# Editing a minibinder against a fungal DUF6841 protein

The target, a DUF6841 domain-containing protein from leotiomyceta: MSSSESITEEAAQQLDNYLSTFNAGDFGGVAKFYDEPFVSISRAGVSVIRDHKAAEDLLVSTVERLKKDGFSNSVWAAPKKVIVLDEAGLVLVSCPCRRLRQDGTLCEQFTATYTMRKTDDQRWLIVAIHTHPFTNQLNQES

The starting design, a 71-residue minibinder: PPITPIEAADELEEHFDEVSDDFKTMSKEEKIAVIREVLSSAGVDLSSFGAEDLLYVVIEFILYRMGLRYL

Co-folded model of the target and the binder:
């Protein structure tokens, strides 16, 4: 398996683990997938999240609000697109996401594109998140 | 069926440019009034919304402007 193929598989698996941890409600665990600091970016603005405690607090707050609308869990809605920026361990991973109610109806949907780096101790960390429309996916021609 | 607060927040984001930067310094009541005016002008039926529903939309819009809505 080539270095690029191995990195691609590792990064995609990390994003699956990230979503599984989120769906389990383990927001302290989800926070550990992030670098300190990391950035959250959309067309409308950017925030720097300084540390894991701040990340955990934001995640708890987000899910509390979503549950008022019946949120149950998130799913990846398509195969992940991985772009290797540096074979030493820097990638973009992009995937459309659906946030669902328990009965399978849609709460909301979006596309997330993650910048991930592999640390010297061989851990993958999310350093940036771009959120953009569900219909504007990375693999579409424009 | 009546529009949900999440759907109203989605609609408000389509009208992002109609909300001035003054929004961030407004009181809660002023923010609600701005949101109601923008959505009503866009043709959204808010007759089913109470104050808590409009506050939800305000919070989602604030988070959207910070790049945090979908964290």
């Amino acid at each position: 398996m080539s270095s690029s193929e191995s990195i691609t598989e590792e990064a995609a698996q990390q994003l699956d683990n990230y979503l599984s941890t989120f769906n389990a409600g383990d927001f302290g665990g989800v926070a550990k997938f992030y670098d300190e600091p990391f950035v959250s970016i959309s067309r409308a603005g950017v925030s720097v999240i300084r540390d894991h405690k701040a990340a955990e607090d934001l995640l708890v707050s987000t899910v509390e609000r979503l549950k008022k609308d019946g949120f149950s869990n998130s799913v990846w809605a398509a195969p992940k697109k991985v772009i290797v920026l540096d074979e030493a361990g820097l990638v973009l991973v992009s995937c459309p996401c659906r946030r669902l109610r328990q009965d399978g109806t849609l709460c909301e949907q979006f596309t997330a594109t993650y910048t991930m780096r592999k640390t010297d101790d061989q851990r993958w960390l999310i350093v940036a998140i771009h959120t953009h429309p569900f219909t504007n996916q990375l693999n579409q021609e424009s | 069926p009546p529009i949900t607060p999440i759907e109203a927040a989605d609609e408000l984001e389509e009208h992002f440019d109609e909300v001035s930067d003054d929004f961030k310094t407004m009181s809660k009541e002023e923010k609600i009034a701005v949101i109601r005016e923008v959505l009503s002008s866009a043709g959204v039926d808010l007759s089913s919304f109470g104050a808590e529903d409009l506050l939800y939309v305000v919070i989602e819009f604030i988070l959207y402007r910070m790049g945090l809505r979908y964290l």

The target site spans strand residues such as Phe38, Ser40, Ser47, Arg99 and Glu108, a loop bearing Arg43 and Ala44, and a helical stretch from Leu58 to Asp69. The binder meets it with helices 1 and 3 and its C-terminal tail. All structures and binding outcomes here are computer predictions, not measurements.

Each trial edits the best design so far and is compared with it. Residues belong to the binder unless called the target's.

## Phe16Tyr and Met66Lys

What happens when Phe16 becomes Tyr and Met66 becomes Lys?

Prediction: The design is predicted to bind better, and both edits carry forward. In helix 1, the ring at 16 shifts from target Ala44 to target Arg43, which may suit the more polar tyrosine. Lys66, ending helix 3, keeps methionine's backbone hydrogen bonds to target Ser47. Either edit could be responsible.

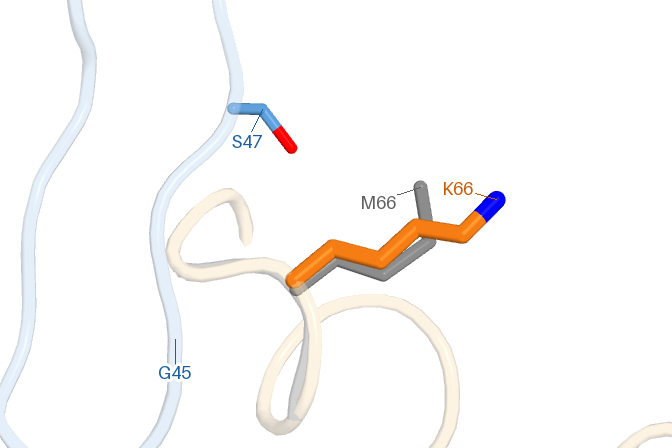
Met66Lys near target Gly45 and Ser47, with the old side chain gray, the new one orange and target residues blue. Dashes in these pictures mark polar contacts in a single prediction; a bond that most other predictions lack is treated as absent in the text.

## Leu68Phe and Arg69Met

How does the tail take Phe at 68 and Met at 69?

Prediction: A large predicted loss follows, with no reliable pose. Leu68 otherwise rests against target Ser47, Ile49 and Leu58, where a ring may be too bulky. Uncharged methionine also cannot replace Arg69's salt bridge to target Glu108.

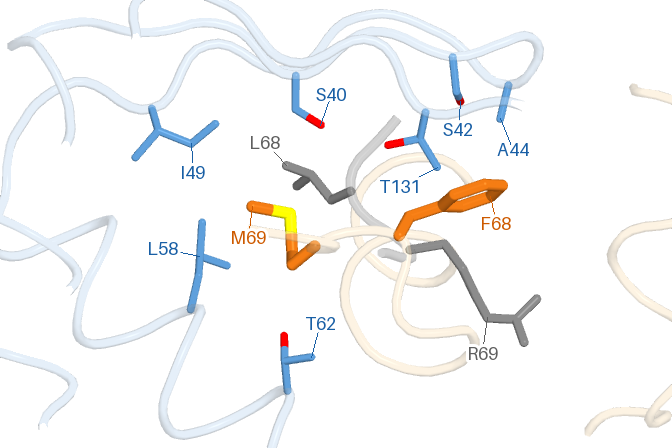
Leu68Phe and Arg69Met, with target Ser40, Ile49, Leu58 and Thr62.

## Thr4Ser and Lys66Leu

What do Ser at 4 and Leu at 66 do?

Prediction: The pair is predicted to weaken binding. Thr4, in the N-terminal loop, grazes target Asp69 and Arg101, while serine grazes only Asp69. Leu66 retains the backbone bonds to target Ser47. These small differences do not clearly explain the loss.

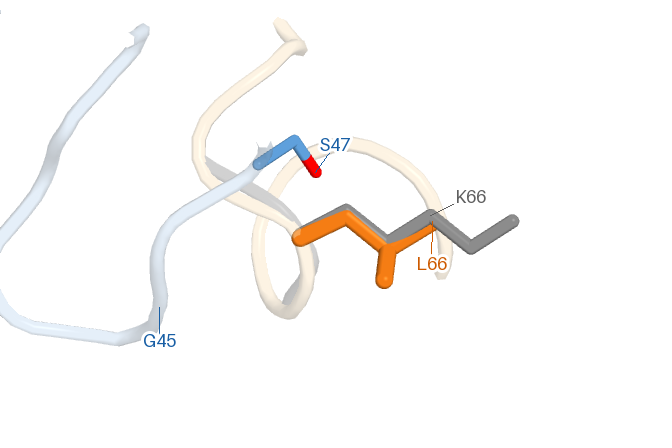
Lys66Leu beside target Gly45 and Ser47.

## Arg65Tyr and Lys66Val

How does helix 3 fare with Tyr at 65 and Val at 66?

Prediction: By the model, this variant is far less likely to bind, and its placement is uncertain. Arg65 only brushes target Ala44 and Gly45, so there is little contact to lose. Valine, branched close to the backbone, may disturb the bonds that position 66 makes with target Ser47.

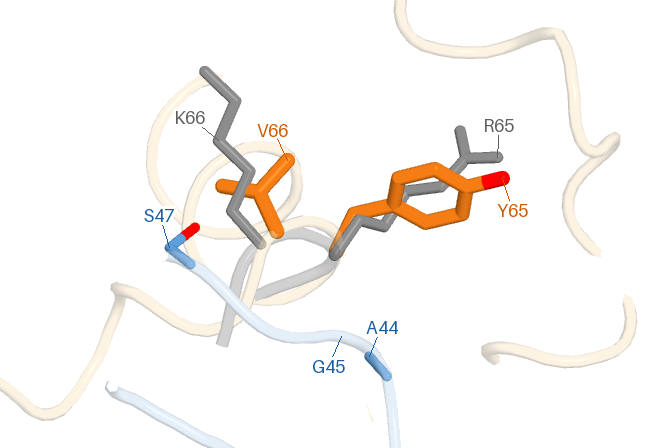
Arg65Tyr and Lys66Val near target Ala44, Gly45 and Ser47.

## Glu60Arg and Arg65Lys

What follows from Arg at 60 and Lys at 65?

Prediction: Predicted binding is about unchanged, and neither edit is kept. In helix 3, Glu60's salt bridge to target Arg65 gives way to a faint contact, suggesting that the bridge is dispensable. Lys65 skims target Ala44 and Gly45 as arginine does, and Ile6 loses its packing on target Cys107.

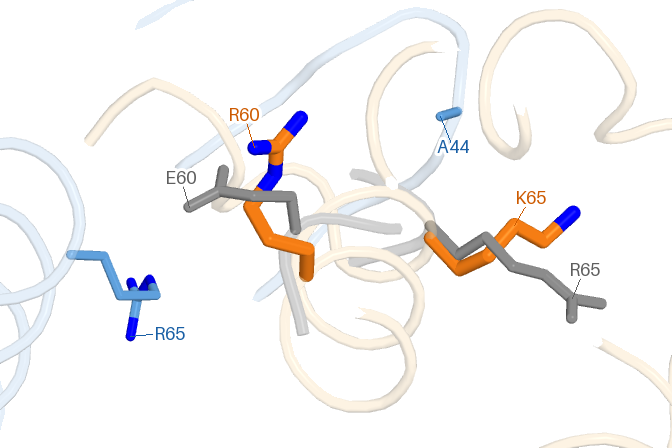
Glu60Arg and Arg65Lys, with target Ala44 and Arg65.

## Gly67Ala and Tyr70Leu

What if the tail carries Ala at 67 and Leu at 70?

Prediction: Predicted binding falls sharply, and no convincing complex forms. Gly67 hydrogen-bonds through its backbone to target Ser40, perhaps in a geometry that disfavors a side chain. Tyr70 bonds through its backbone to target Arg99 and lies against target Glu108, Phe110 and Thr131, a surface leucine may cover poorly.

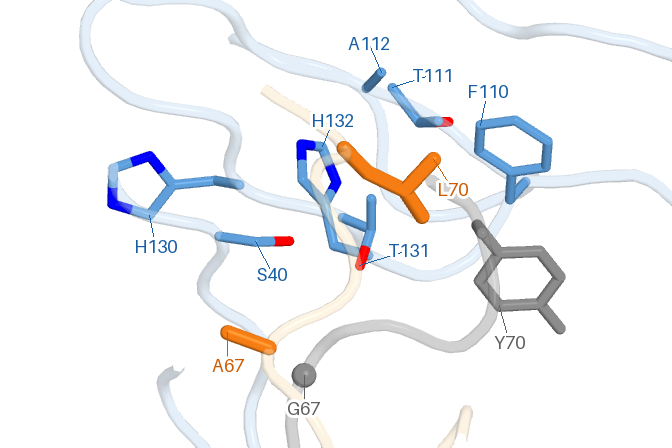
Gly67Ala and Tyr70Leu overlaid on the earlier pose, with target Ser40, Phe110 and Thr131.

## Tyr16Asp and Leu68Tyr

How does the design respond to Asp at 16 and Tyr at 68?

Prediction: It is predicted to bind much worse, with no dependable pose. Aspartate removes the ring lying against target Arg43, although its charge could in principle suit arginine. Tyrosine brings bulk and a hydroxyl to Leu68's greasy spot by target Ile49 and Leu58.

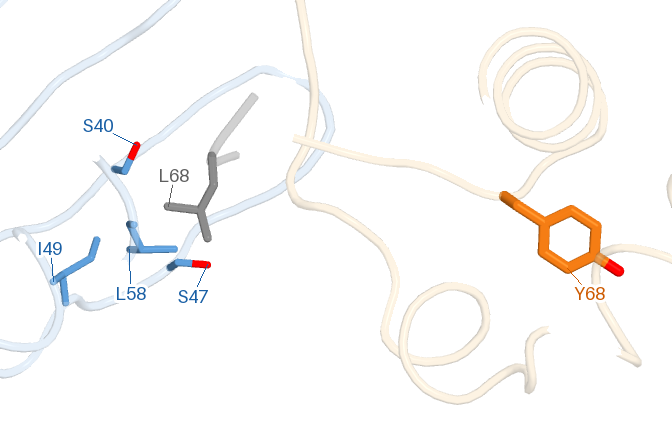
Leu68Tyr overlaid on the earlier pose, with target Ser47, Ile49 and Leu58.

## Tyr56Asn and Ile59Ser

What comes of Asn at 56 and Ser at 59 in helix 3?

Prediction: The model sees little difference in binding, so the edits are dropped. Both original side chains press on target Arg65, whereas Asn56 just reaches target Lys68 and Ser59 has no lasting contact. Ile6 slips off target Cys107. Leu63 now packs against target Arg65 and Arg69 gains a backbone hydrogen bond with it, which may compensate.

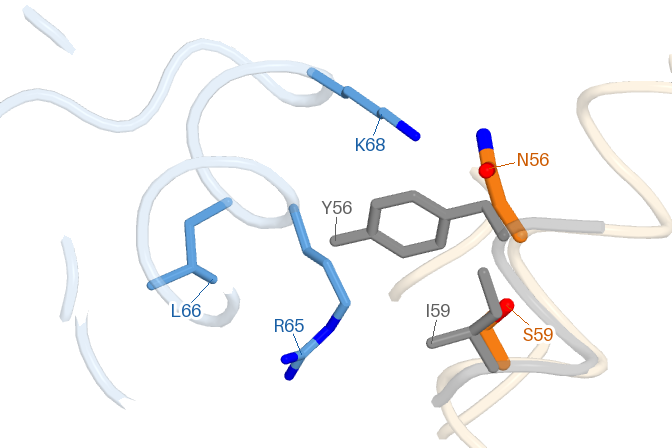
Tyr56Asn and Ile59Ser near target Arg65, Leu66 and Lys68.

## Ile6Tyr and Tyr64Leu

What is the effect of Tyr at 6 and Leu at 64?

Prediction: The result is a large predicted loss, leaving the pose unresolved. Ile6, in helix 1, sits against target Asp69, Cys107 and Glu108, where tyrosine may not fit. Leucine meanwhile removes the helix 3 ring that covers target Ala44.

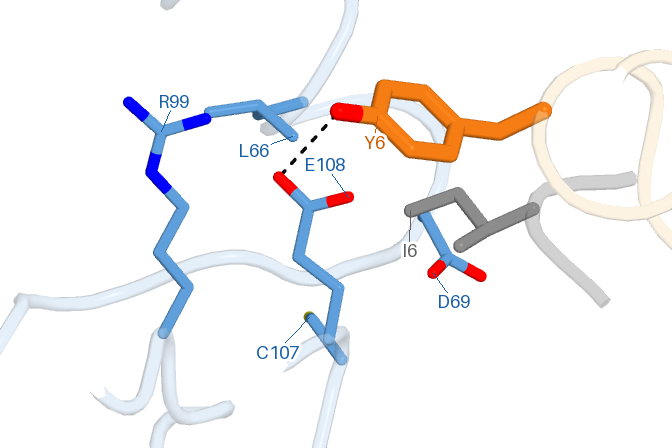
Ile6Tyr among target Leu66, Asp69, Cys107 and Glu108.

## Glu60Gln and Leu71Arg

What happens with Gln at 60 and Arg at 71?

Prediction: Binding becomes far less likely, by the model, which finds no credible pose. Glutamine gives up the salt bridge to target Arg65, but that loss was tolerated earlier. The likelier cause is a positive charge replacing Leu71, which nestles against hydrophobic target Phe38 and Leu58 and bonds through its backbone to target Arg99.

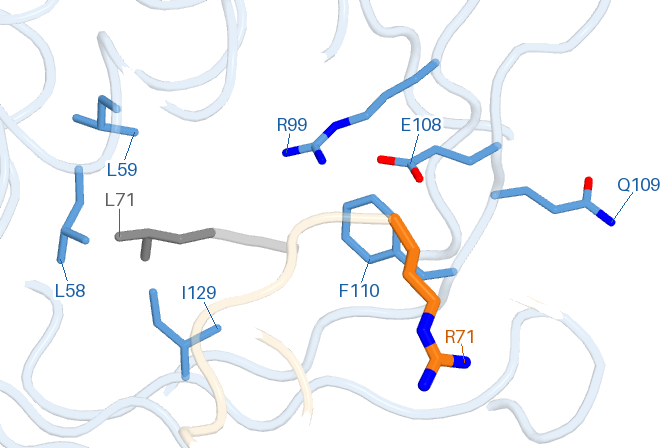
Leu71Arg overlaid on the earlier pose, with target Leu58, Arg99 and Phe110.

## Leu63Phe and Leu71Phe

How does Phe fare at both 63 and 71?

Prediction: The edits are predicted to weaken binding greatly, and the binder has no settled position. Leu63, in helix 3, hardly meets target Arg65. Phe71 stays hydrophobic, so the spot by target Phe38 and Leu58 may be selective for shape too, though Phe63 could contribute.

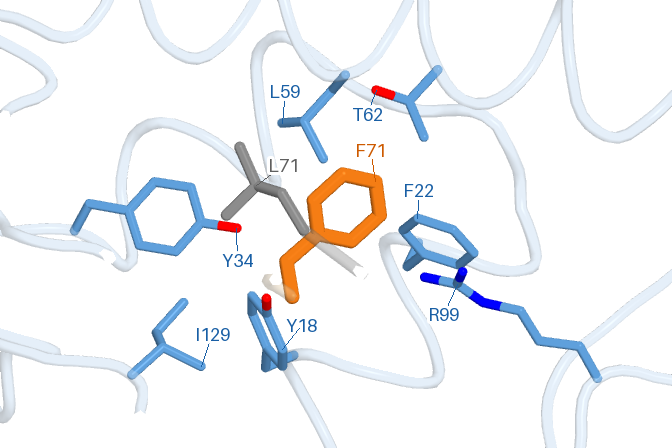
Leu71Phe with target Tyr34, Leu59, Thr62 and Arg99.

## Tyr16Thr and Tyr70Val

What do Thr at 16 and Val at 70 bring?

Prediction: They bring a steep predicted loss, without a trustworthy pose. Small branched side chains replace the rings on target Arg43 and on target Glu108, Phe110 and Thr131. Lost packing at either site could account for it.

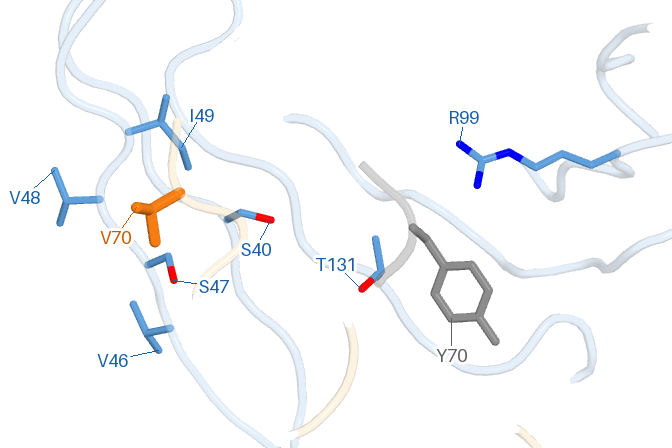
Tyr70Val overlaid on the earlier pose, with target Ser40, Arg99 and Thr131.

## Tyr16Phe and Ile59Pro

What if 16 returns to Phe and 59 becomes Pro?

Prediction: This variant is predicted to bind far worse and cannot be placed reliably. Phe16 only removes a hydroxyl from the ring by target Arg43, and the starting design accommodates it. Since serine is tolerated at 59, proline probably does harm by distorting helix 3, more than by losing contact with target Arg65.

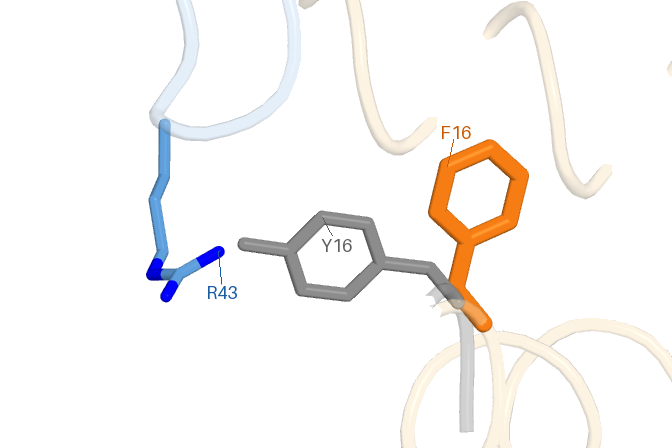
Tyr16Phe overlaid on the earlier pose, beside target Arg43.

## Ile6Leu and Tyr56Trp

How do Leu at 6 and Trp at 56 compare?

Prediction: They are predicted to strengthen binding, and both carry forward. Leu6 keeps isoleucine's packing on target Asp69 and Cys107, but not Glu108. Where Tyr56 leans on target Arg65, Trp56 lies against target Lys68 and Asp69. Its broad ring may cover that helix better, though neither edit is tested alone.

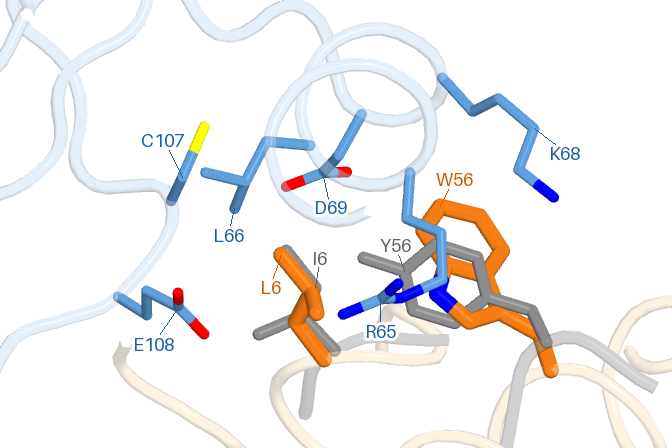
Ile6Leu and Tyr56Trp near target Arg65, Lys68, Asp69 and Cys107.

## Glu60Phe and Leu68Ala

What follows from Phe at 60 and Ala at 68?

Prediction: The model rates binding much less likely and offers no firm pose. Phenylalanine removes the seemingly optional salt bridge to target Arg65 and adds bulk. Alanine is probably too short to fill Leu68's place against target Ser47, Ile49 and Leu58.

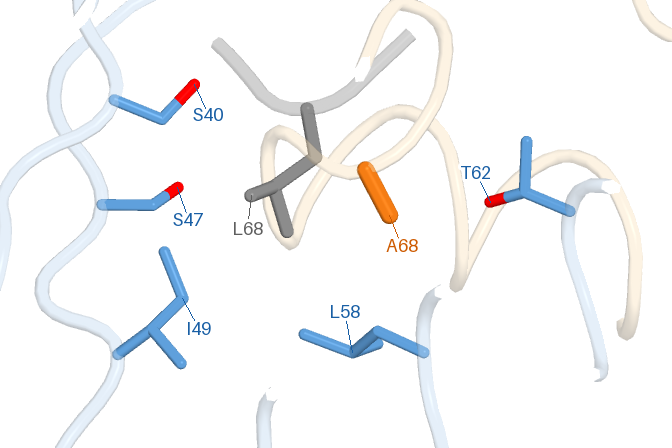
Leu68Ala with target Ser47, Ile49, Leu58 and Thr62.

## Tyr16Asp and Leu68Ile

How does Asp at 16 fare alongside Ile at 68?

Prediction: The predicted loss is large, and the binding mode is unclear. Isoleucine matches leucine's size but branches differently, which may spoil the fit against target Ile49 and Leu58. However, aspartate strips away the ring now touching target Arg43 and Ala44, and that alone might suffice.

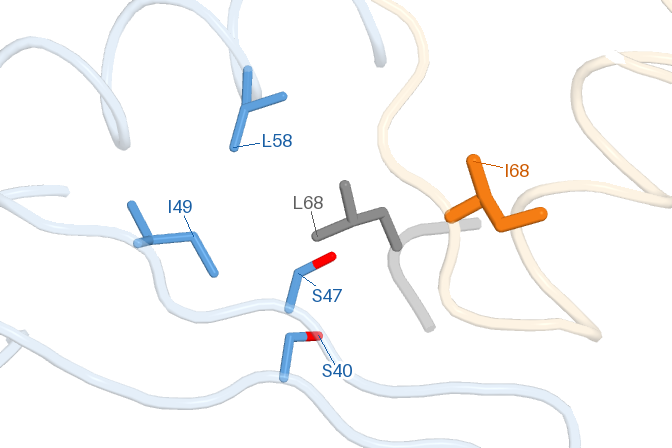
Leu68Ile overlaid on the earlier pose, with target Ser47, Ile49 and Leu58.

## Tyr64Trp and Arg65Trp

What does Trp do at both 64 and 65?

Prediction: Predicted binding stays about level, and the edits are set aside. Trp64 retains tyrosine's backbone hydrogen bond with target Ser42 and packing on Ala44, and adds target Arg43. Trp65 settles onto target Ala44, while Glu13 gains a backbone hydrogen bond with target Arg43. Extra contact here yields no evident benefit.

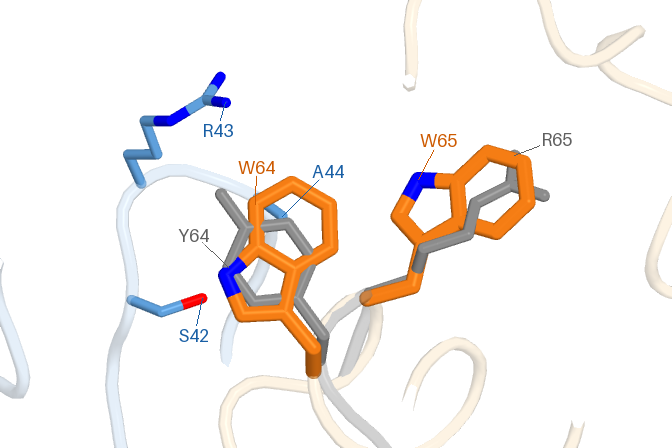
Tyr64Trp and Arg65Trp beside target Ser42, Arg43 and Ala44.

## Asp21Ser and Arg65Leu

What comes of Ser at 21 and Leu at 65?

Prediction: The pair gives a predicted gain and is kept. Loop position 21 has no stable target contact before or after, and Leu65 only brushes target Ala44 and Gly45, as arginine does. The contacts leave the gain unexplained.

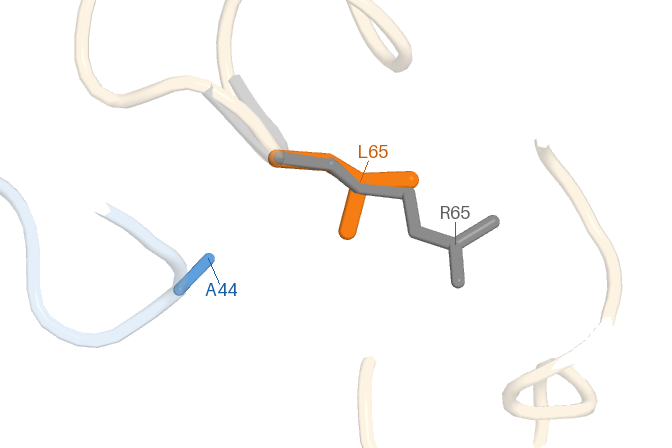
Arg65Leu beside target Ala44.

## The resulting design

The best design overall: PPITPLEAADELEEHYDEVSSDFKTMSKEEKIAVIREVLSSAGVDLSSFGAEDLLWVVIEFILYLKGLRYL

It carries Ile6Leu, Phe16Tyr, Asp21Ser, Tyr56Trp, Arg65Leu and Met66Lys, and is predicted to bind far better than the start, with a confidently modelled interface.

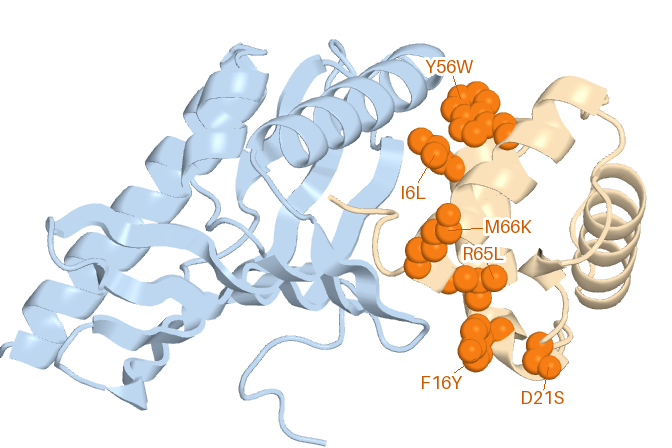
The final complex, with the target pale blue, the binder pale orange and the changed side chains as orange spheres.

## What this target wants from a binder

The predictions favor an intact tail: Gly67 at target Ser40, Leu68 against target Ile49 and Leu58, Arg69 paired with target Glu108, Tyr70 on target Phe110 and Thr131, and Leu71 against target Phe38 and Leu58. Every variant that alters this stretch suffers a large predicted loss, though paired edits leave each residue's share uncertain.

Around the tail, they favor lysine at 66, with its backbone bonded to target Ser47, and aromatic rings at 16 and 64 on the target's Arg43–Ala44 loop. Asp17 also forms a salt bridge with target Arg43 in the final model. Leu6 and Trp56 together suit the region around target Asp69. Positions 59, 60 and 65 look more permissive, and Glu60's bridge to target Arg65 comes with a nearby like charge, target Glu108.

The predictions argue against reshaping the tail's leucines, putting charge at 71, removing the rings at 16 or 70, and placing proline within helix 3.